# Mutating a minibinder against an actinomycete 5'-nucleotidase

The starting design was a 72-residue minibinder, with three strands and two helices, set against a 5'-nucleotidase from Actinomycetota (possibly a single domain of it).

Target: MDRAWSVSGPPGLCVIYSRLGLFGDPFDLVVAGINPGMNVGRSVYHSGTVGAALTARNGKITGIAVSQAVTGWGIEGQGADEVLVNQRWSTAATVAHAVVAGVLASPPATPSVLNVNVPNLEMREIQGWRHTVTGSAPPRSLTTAGLVPKEGHAGTYRVEMDWGEAGDLPPETDGGAVMAGYVSLSWLNRLHEEPPPEGDPAADGLARLLG

Starting design: MIRELPPDHPIARAEPGAERLARRLDETDPPDTLPAFVPEVGGRRVAVVGPARSSRDRVRAAALAEDLARLA

This is the structural model for those sequences.
Amino acid sequence: MDRAWSVSGPPGLCVIYSRLGLFGDPFDLVVAGINPGMNVGRSVYHSGTVGAALTARNGKITGIAVSQAVTGWGIEGQGADEVLVNQRWSTAATVAHAVVAGVLASPPATPSVLNVNVPNLEMREIQGWRHTVTGSAPPRSLTTAGLVPKEGHAGTYRVEMDWGEAGDLPPETDGGAVMAGYVSLSWLNRLHEEPPPEGDPAADGLARLLG
Amino acid sequence: MIRELPPDHPIARAEPGAERLARRLDETDPPDTLPAFVPEVGGRRVAVVGPARSSRDRVRAAALAEDLARLA
């Protein structure tokens, strides 16, 4: 490894700094990872890992986000370090190596974003890979949360979460593929606007305000 | 804030045994920032960006960067 840097801020800021030349000449590819926990379905909106890849494309550089499913308790994508021991991180690294090799050998014609999700399995247990869509259903059903009073701090609470069981996800979705033991490859576009809801209620509010 | 890590820094060396390295980093240099690594991969410049703030996330990003640097 030639050079390494430490940057204050979110992963996207590291990418912005790299594009501006702070780490030397411009890059051909940005890889963000390995994230502890899947970034599938609607959780991509909350992902710094996916955000870094999207930021790379905004700077006309292909970005690859790499995440691995984990076991043990904790918040998905943010488990406690003690709980995340004995995960199969080398599998995700090996998968990322193969993906990067392919992308460098045949770069996309236009800057693109690839979201890679890898099962928490030994490499020999990986069933294959699939091109997937971003799922709409959560990977765990019936997740609940409660407030636990924080000792010595009136009106302050800790959030205690009870993670539901993994649900049946469609096999063509990112989460469904990973739960079936497949590497999930989702090529993403940026979020696009939709037509206003019927009546355009935000504009109605502004019309009343501004006259 | 940007700081270049010295070559002997545990993250820059990408030591084997991710769990052992994470424990050592927690004991010696628990940084509050995200790592960025710049391996050359097959004559191409690749930036590897860590996803989170823990020492183990830095180790995972460093291990990925070292593995990618072996691409011909």
């Amino acid at each position: 490894m030639d050079r390494a840097w430490s940057v204050s801020g979110p992963p996207g800021l590291c990418v912005i700094y790299s594009r501006l030349g702070l780490f030397g000449d411009p890059f051909d590819l940005v890889v963000a990872g390995i994230n502890p926990g899947m970034n599938v379905g609607r959780s991509v909106y909350h992902s710094g890992t996916v955000g870094a890849a999207l930021t790379a494309r905004n700077g006309k550089i292909t970005g690859i986000a790499v995440s691995q499913a984990v076991t043990g308790w904790g918040i998905e994508g943010q488990g406690a370090d003690e709980v995340l021991v004995n995960q199969r991180w080398s599998t995700a690294a090996t998968v990322a190596h193969a993906v990067v090799a392919g992308v460098l050998a045949s770069p996309p014609a236009t800057p693109s974003v690839l979201n890679v999700n890898v099962p928490n399995l030994e490499m020999r247990e990986i069933q294959g890979w699939r091109h997937t869509v971003t799922g709409s259903a959560p990977p765990r059903s019936l997740t609940t949360a409660g407030l636990v009073p924080k000792e010595g701090h009136a009106g302050t609470y800790r959030v205690e979460m009870d993670w539901g069981e993994a649900g049946d996800l469609p096999p063509e979705t990112d989460g469904g593929a990973v739960m079936a033991g497949y590497v999930s490859l989702s090529w993403l576009n940026r979020l696009h606007e939709e037509p206003p809801p019927e009546g355009d209620p935000a504009a109605d509010g502004l019309a009343r305000l501004l006259g | 804030m940007i700081r270049e890590l010295p070559p002997d820094h545990p993250i820059a060396r990408a030591e084997p045994g991710a769990e052992r390295l994470a424990r050592r980093l927690d004991e010696t240099d628990p940084p509050d920032t995200l790592p960025a690594f710049v391996p050359e991969v097959g004559g191409r410049r690749v930036a590897v960006v860590g996803p989170a703030r823990s020492s183990r996330d830095r180790v995972r990003a460093a291990a990925l960067a070292e593995d990618l640097a072996r691409l011909a």

All structures here were computed, and each outcome came from comparing predicted interfaces, with nothing measured.

The binder's first and second strands paired with the target's N-terminal strand, while its third ran along target Leu29 to Gly33. Its second helix lay against the target helix bearing Trp89, His97 and Val100. Each step began from the best design so far and was compared with it.

## 1. E66R

The E66R variant beat the starting design on predicted affinity. Binder position 66, in the second helix, made no steady target contact as either glutamate or arginine, so the contacts did not explain the gain. The charge reversal may have acted at longer range. Arg66 was carried forward.

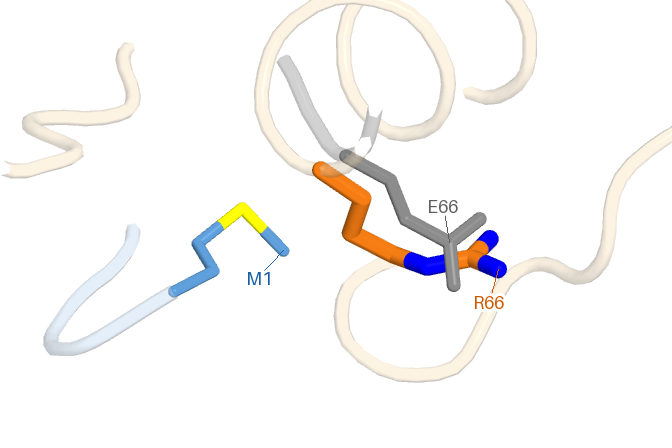
E66R near target Met1, with the old side chain gray, the new one orange and target residues blue. Each close-up shows one of several predicted models, with close polar atoms joined by dashes; the discussion ignores those that don't recur across predictions.

## 2. L68E

L68E gave a much worse binder in the prediction. Leu68, in the binder's second helix, had rested on target His97 and Val100, and with glutamate there the complex could not be modelled reliably. A carboxylate probably paid too much to shed its water against this largely nonpolar patch. Leu68 stayed.

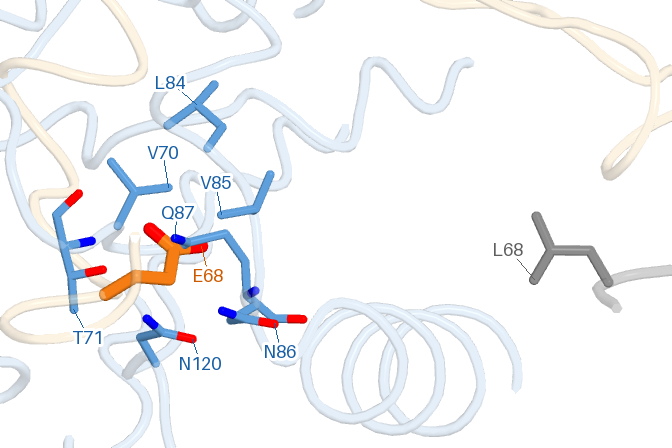
L68E laid onto the earlier design's pose, with target residues including Val70, Leu84 and Gln87.

## 3. R3Q, L5K, F37K

Predicted binding after R3Q, L5K and F37K was far weaker, and no dependable pose emerged. The binder's first-strand Arg3 had paired with target Ser6, loop residue Leu5 had covered target Ala4 to Ser6, and second-strand Phe37 had met target Met1 and Ala4. Putting lysines at two hydrophobic contacts was a plausible cause, though untested separately. All three were dropped.

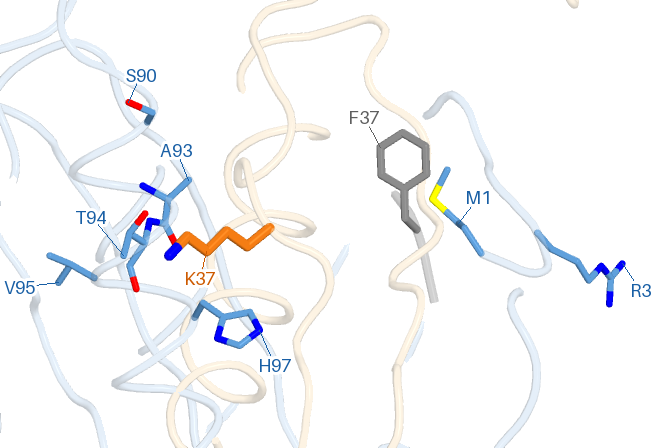
F37K laid onto the earlier design's pose, with target residues including Met1, Arg3 and His97.

## 4. F37Y

In this binder, F37Y boosted predicted binding. The second-strand tyrosine lay against target Met1 and Ala4 just as phenylalanine had, with no hydrogen bond to the target from its hydroxyl. The benefit may have come from resettling elsewhere: binder Val46, Arg53 and Ala65 reached target Leu104, Pro36 and Met1, respectively. Tyr37 was kept.

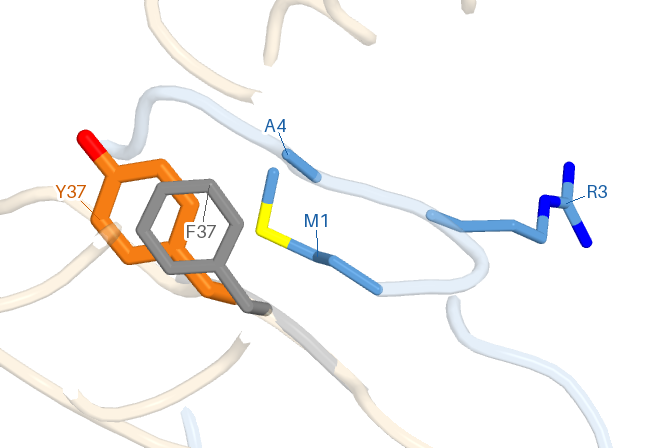
F37Y beside target Met1, Arg3 and Ala4.

## 5. R3I, E40D, R60M

Next came R3I, E40D and R60M, and the prediction was sharply reduced binding. In the binder, Arg3 had made a strand pairing with target Ser6, loop residue Glu40 had sat near the like-charged target Asp2, and helical Arg60 had leaned on target Trp89. The variant had no trustworthy placement, leaving no new contacts to single out a cause. It was discarded.

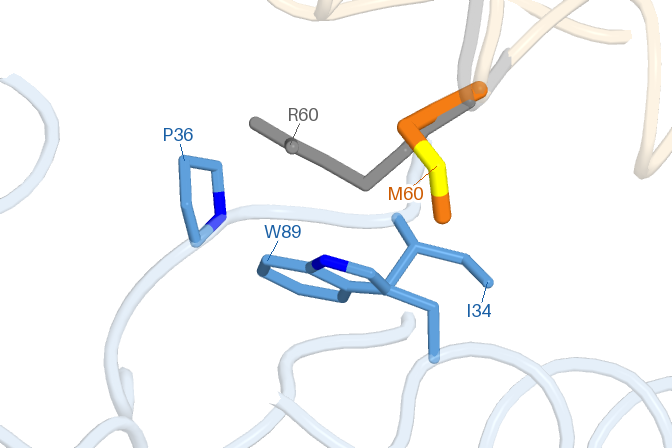
R60M with target Ile34, Pro36 and Trp89.

## 6. A12L, A36V, V49I

Against the best design so far, the variant with A12L, A36V and V49I won on predicted affinity. In a binder loop, Leu12 now pressed on target Met1, which alanine had only grazed. Second-strand Val36 added packing against target Trp5 and Cys14, and third-strand Ile49 extended beyond target Cys14 to Pro11 and Val30. Both strand positions kept their backbone hydrogen bonds.

These modestly larger hydrophobic side chains seemed to fill spare room, although the credit could not be divided. All three were carried forward.

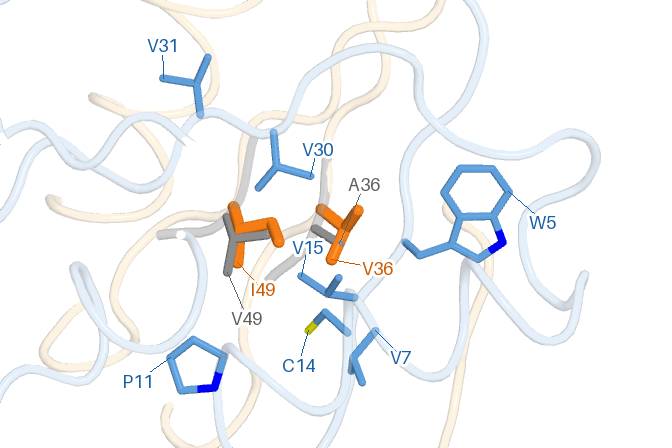
V49I and A36V among target residues including Trp5, Pro11, Cys14 and Val30.

## 7. L34R, Y37L, D67R

L34R, Y37L and D67R together made a better predicted binder. On the binder's second strand, Arg34 kept leucine's packing against target Pro10, Pro11 and Cys14 and added a hydrogen bond to the backbone of target Gly9. Leu37 touched target Met1 and Ala4 as tyrosine had. In the second helix, Asp67 had lain against target His97, whereas Arg67 reached target Ala93 and hydrogen-bonded to Thr94, its backbone bonding to His97.

Arginine plausibly suited both sites because its long stem can pack while its tip donates hydrogen bonds. Binder Met1 and Pro30 also settled onto target Ser8. The whole set was kept.

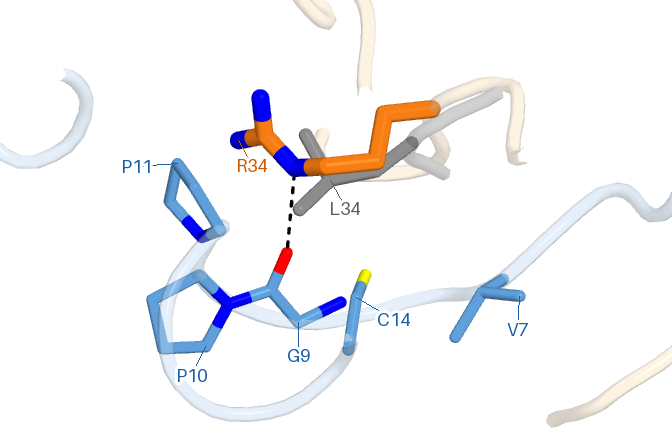
L34R with target Val7, Gly9, Pro10, Pro11 and Cys14.

## 8. I2S, V41A, R53Q

Binding after I2S, V41A and R53Q was predicted to be weaker. The binder's first-strand Ile2 had spanned target Trp5, Val7 and Tyr17, but serine reached only Tyr17. In the loops, Ala41 scarcely met target Leu104, where valine had packed, while Gln53 preserved the contact with target Pro36. Lost hydrophobic surface was the likeliest explanation, and none was retained.

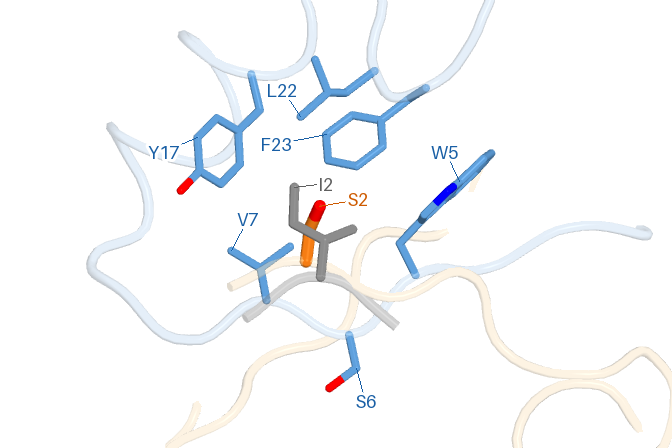
I2S with target residues including Trp5, Val7 and Tyr17.

## 9. P30N, R34V, V38D

Combining P30N, R34V and V38D reduced predicted binding. The binder's loop residue Asn30 lost proline's contact with target Ser8. On the second strand, Val34 still packed but could not bond to target Gly9. Asp38 kept its pairing and touched target Arg3, yet placed a charge against target Trp5 and Phe27, where valine had been. Any of these could have contributed, and all were dropped.

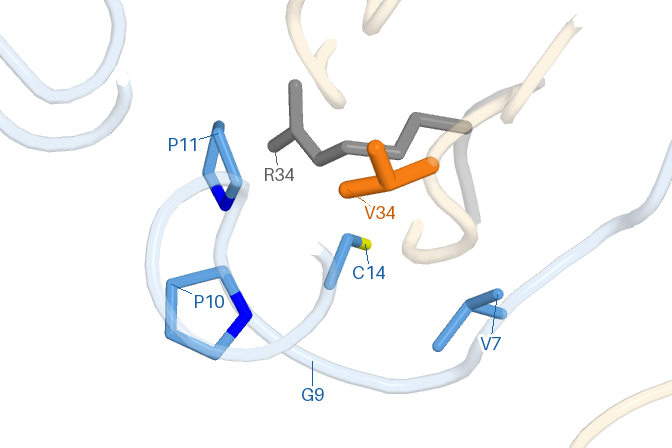
R34V with target Val7, Gly9, Pro10, Pro11 and Cys14.

## 10. T33I

For T33I, the prediction was poorer binding. Both side chains at this second-strand position touched target Ser6, but binder Met1, Pro30 and Asp32 lost their packing on target Ser8, despite a new salt bridge elsewhere. A small polar residue may sit better beside these serines, though the local contacts did not settle the matter. Thr33 stayed.

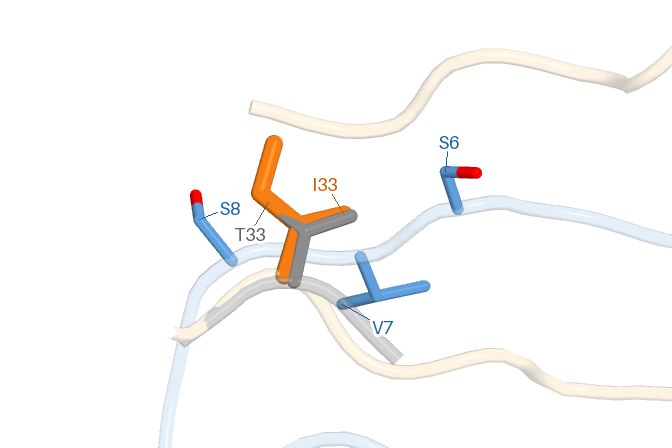
T33I beside target Ser6, Val7 and Ser8.

## 11. R34I, V36F, V48W

The variant with R34I, V36F and V48W lost heavily on predicted affinity. On the binder's second strand, Ile34 gave up the bond to target Gly9, and Phe36 exchanged target Val7 for Trp5 and Phe27. Third-strand Trp48 packed on target Val31 and Gly33, which valine had only brushed, and hydrogen-bonded to Gly33. Despite the added contacts, the two large rings may have crowded the paired strands. The set was rejected.

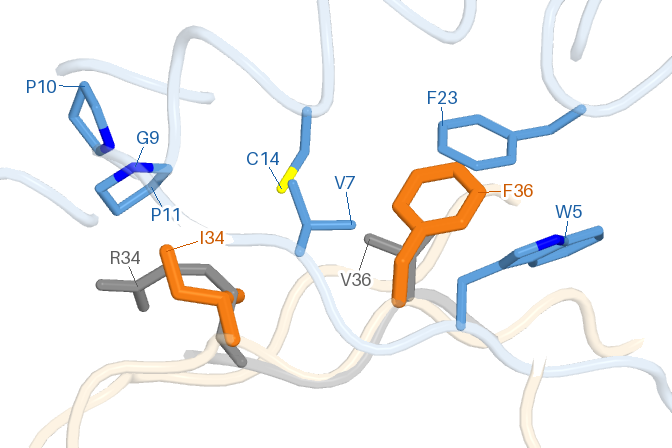
V36F and R34I among target residues including Trp5, Gly9, Cys14 and Phe23.

## 12. R34L

R34L alone yielded a worse predicted binder. Leucine preserved the second strand's pairing with target Val7 and its packing on target Pro10, Pro11 and Cys14, but lost the Gly9 hydrogen bond. Contacts with target Ser8 fell away too. This reversion isolated a contribution from Arg34, most plausibly through its polar tip, and the arginine remained.

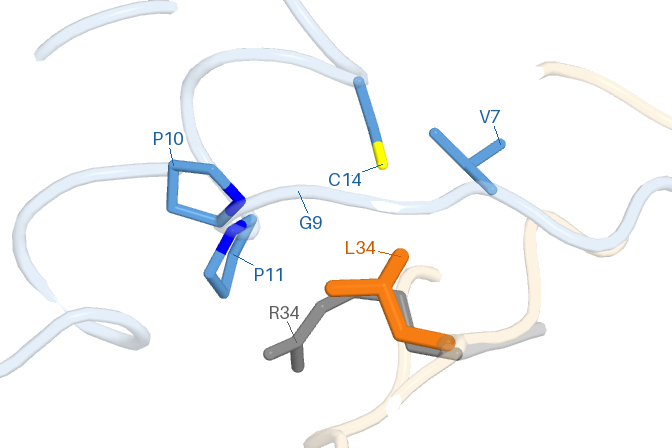
R34L against target Val7, Gly9, Pro10, Pro11 and Cys14.

## 13. R44V, R53G, R67D

Modelled binding after R44V, R53G and R67D was weaker. In the binder's loops, Val44 still touched target Asp28 and Leu104 but lost the hydrogen bond to Leu104's backbone, and Gly53 no longer reached target Pro36. Helical Asp67 gave up target Ala93 and Thr94, keeping only its backbone bond to His97. Lost reach or lost positive charge could have been responsible, and all three arginines stayed.

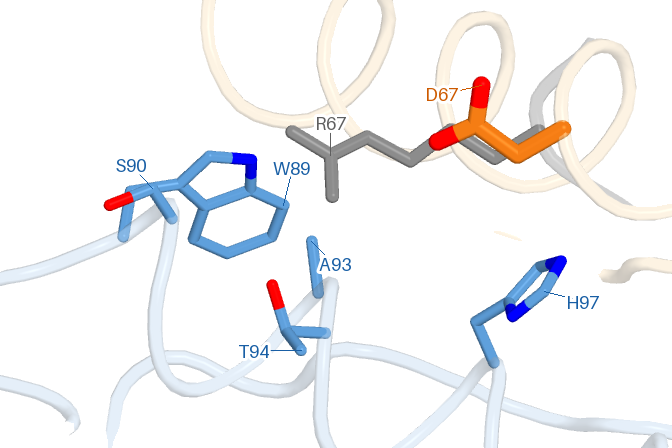
R67D facing target residues including Ala93, Thr94 and His97.

## 14. L5M, T33A, R34E

In this binder, L5M, T33A and R34E lowered predicted affinity. Met5, in a binder loop, added target Ser6 to leucine's contacts with Ala4 and Trp5, and second-strand Ala33 still touched Ser6. Glu34 packed as arginine had, but a carboxylate cannot donate a hydrogen bond to target Gly9. That loss echoed step 12, though it was not isolated here. None was kept.

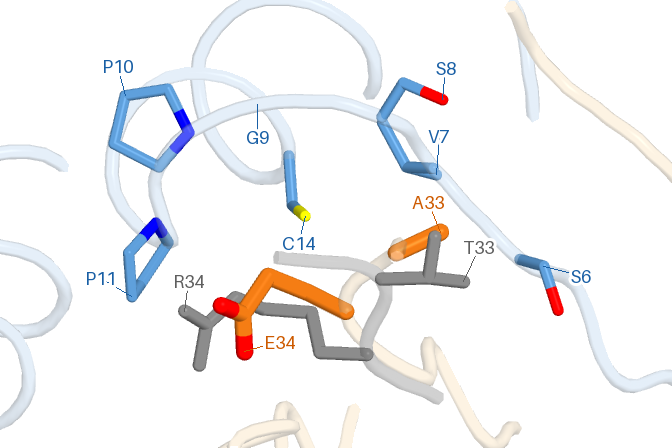
R34E and T33A along target Ser6 to Pro11, with Cys14.

## 15. T33F, L37W, R60M

With T33F, L37W and R60M, the prediction was greatly reduced binding. On the binder's second strand, Phe33 still met target Ser6, while Trp37 kept target Ala4 but lost Met1. Helical Met60 lay on target Trp89 as arginine had. Excess bulk or the loss of arginine's charge may have mattered, but these small contact changes hardly explained so large a drop. The variant was set aside.

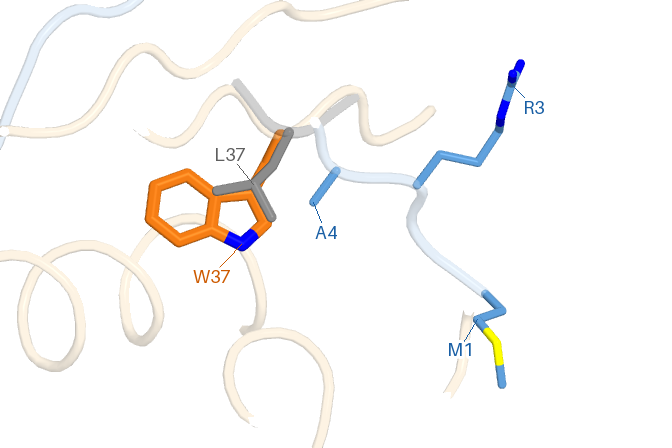
L37W beside target Met1, Arg3 and Ala4.

## 16. L68R

Against the best design so far, L68R lost by a wide margin on predicted affinity. The binder shifted, and this helical position, formerly against target His97 and Val100, made no steady contact. Since glutamate had also fared badly, the site appeared to favor a hydrophobic side chain over either charge. Leu68 was retained.

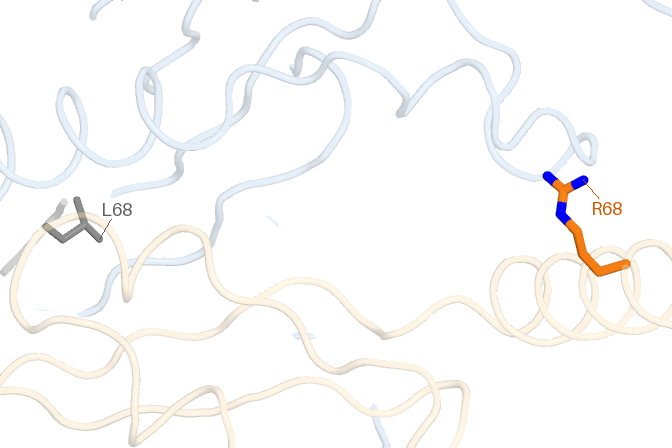
L68R with the old binder laid onto the new pose, and no target residue close enough to draw.

## 17. R34L, L64N, R66D

R34L, L64N and R66D produced a far worse predicted binder. Second-strand Leu34 lost target Gly9 and Pro10. In the binder's second helix, Asn64 kept leucine's contact with target Ile34 and added Trp89, placing a polar amide against hydrophobic groups. Asp66 lost arginine's glancing contact with target Met1. The drop exceeded that for R34L alone, implicating one or both helix mutations. All were dropped.

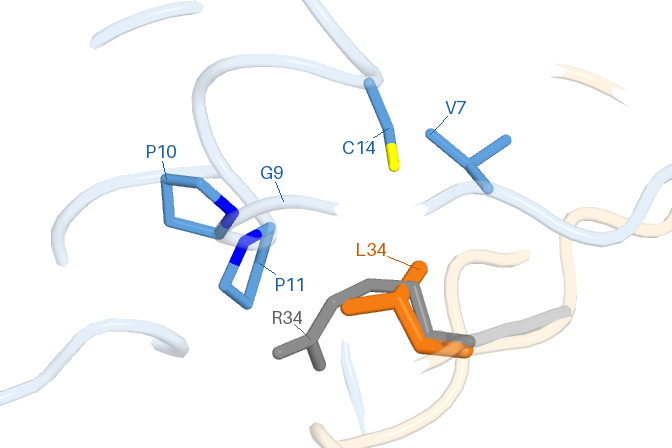
R34L with target Val7, Gly9, Pro10, Pro11 and Cys14.

## 18. L64K

Predicted binding after L64K was much weaker. Leu64, in the binder's second helix, had packed on target Ile34, whereas lysine found no steady partner. Together with the asparagine variant, this suggested a site better served by a nonpolar residue. Leu64 stayed.

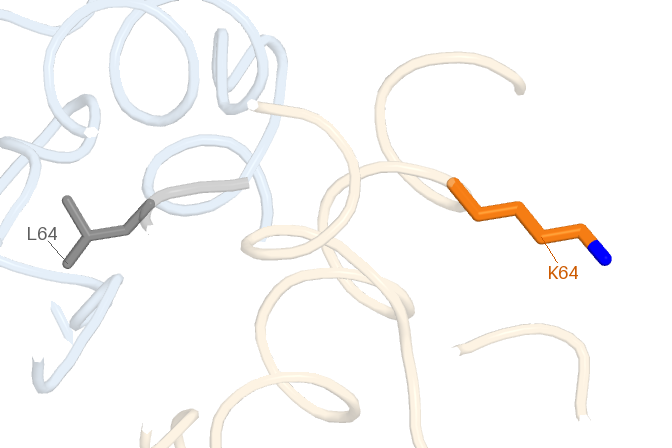
L64K with the old binder laid onto the new pose, and no target residue near enough to draw.

## The final design and what the target wants

The best design overall came from step 7. It carried A12L, L34R, A36V, F37L, V49I, E66R and D67R, had a confidently modelled interface, and was predicted to bind far better than the start.

Final design: MIRELPPDHPILRAEPGAERLARRLDETDPPDTRPVLVPEVGGRRVAVIGPARSSRDRVRAAALARRLARLA

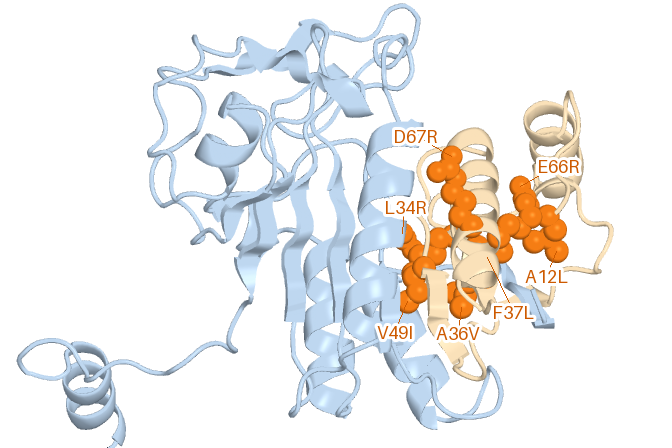
The whole final complex, with the target pale blue, the binder pale orange and side chains that differ from the start as orange spheres.

The predictions favored a binder that pairs its strands with the target's N-terminal strand and Leu29 to Gly33, then covers the neighboring surface with medium-sized hydrophobic side chains. Binder Ile2, Val36, Val38 and Ile49 did this around target Trp5, Val7, Cys14 and Phe27, and Leu12 and Leu37 at target Met1 and Ala4, although their support came from grouped mutations. The clearest preferences were for binder Leu64 against target Ile34 and Leu68 against target His97 and Val100.

Among polar residues, the predictions favored arginine at binder position 34, reaching the backbone of target Gly9, and threonine over isoleucine at 33. Arginine also beat glutamate at 66, for unclear reasons. Binder Arg44 and Arg67 made hydrogen bonds to target Leu104 and Thr94, but were never tested singly.

The predictions argued against charge at binder positions 64 and 68 and against removing Arg34. More tentatively, they disfavored shrinking the hydrophobic contacts or loading the paired strands with several large rings at once.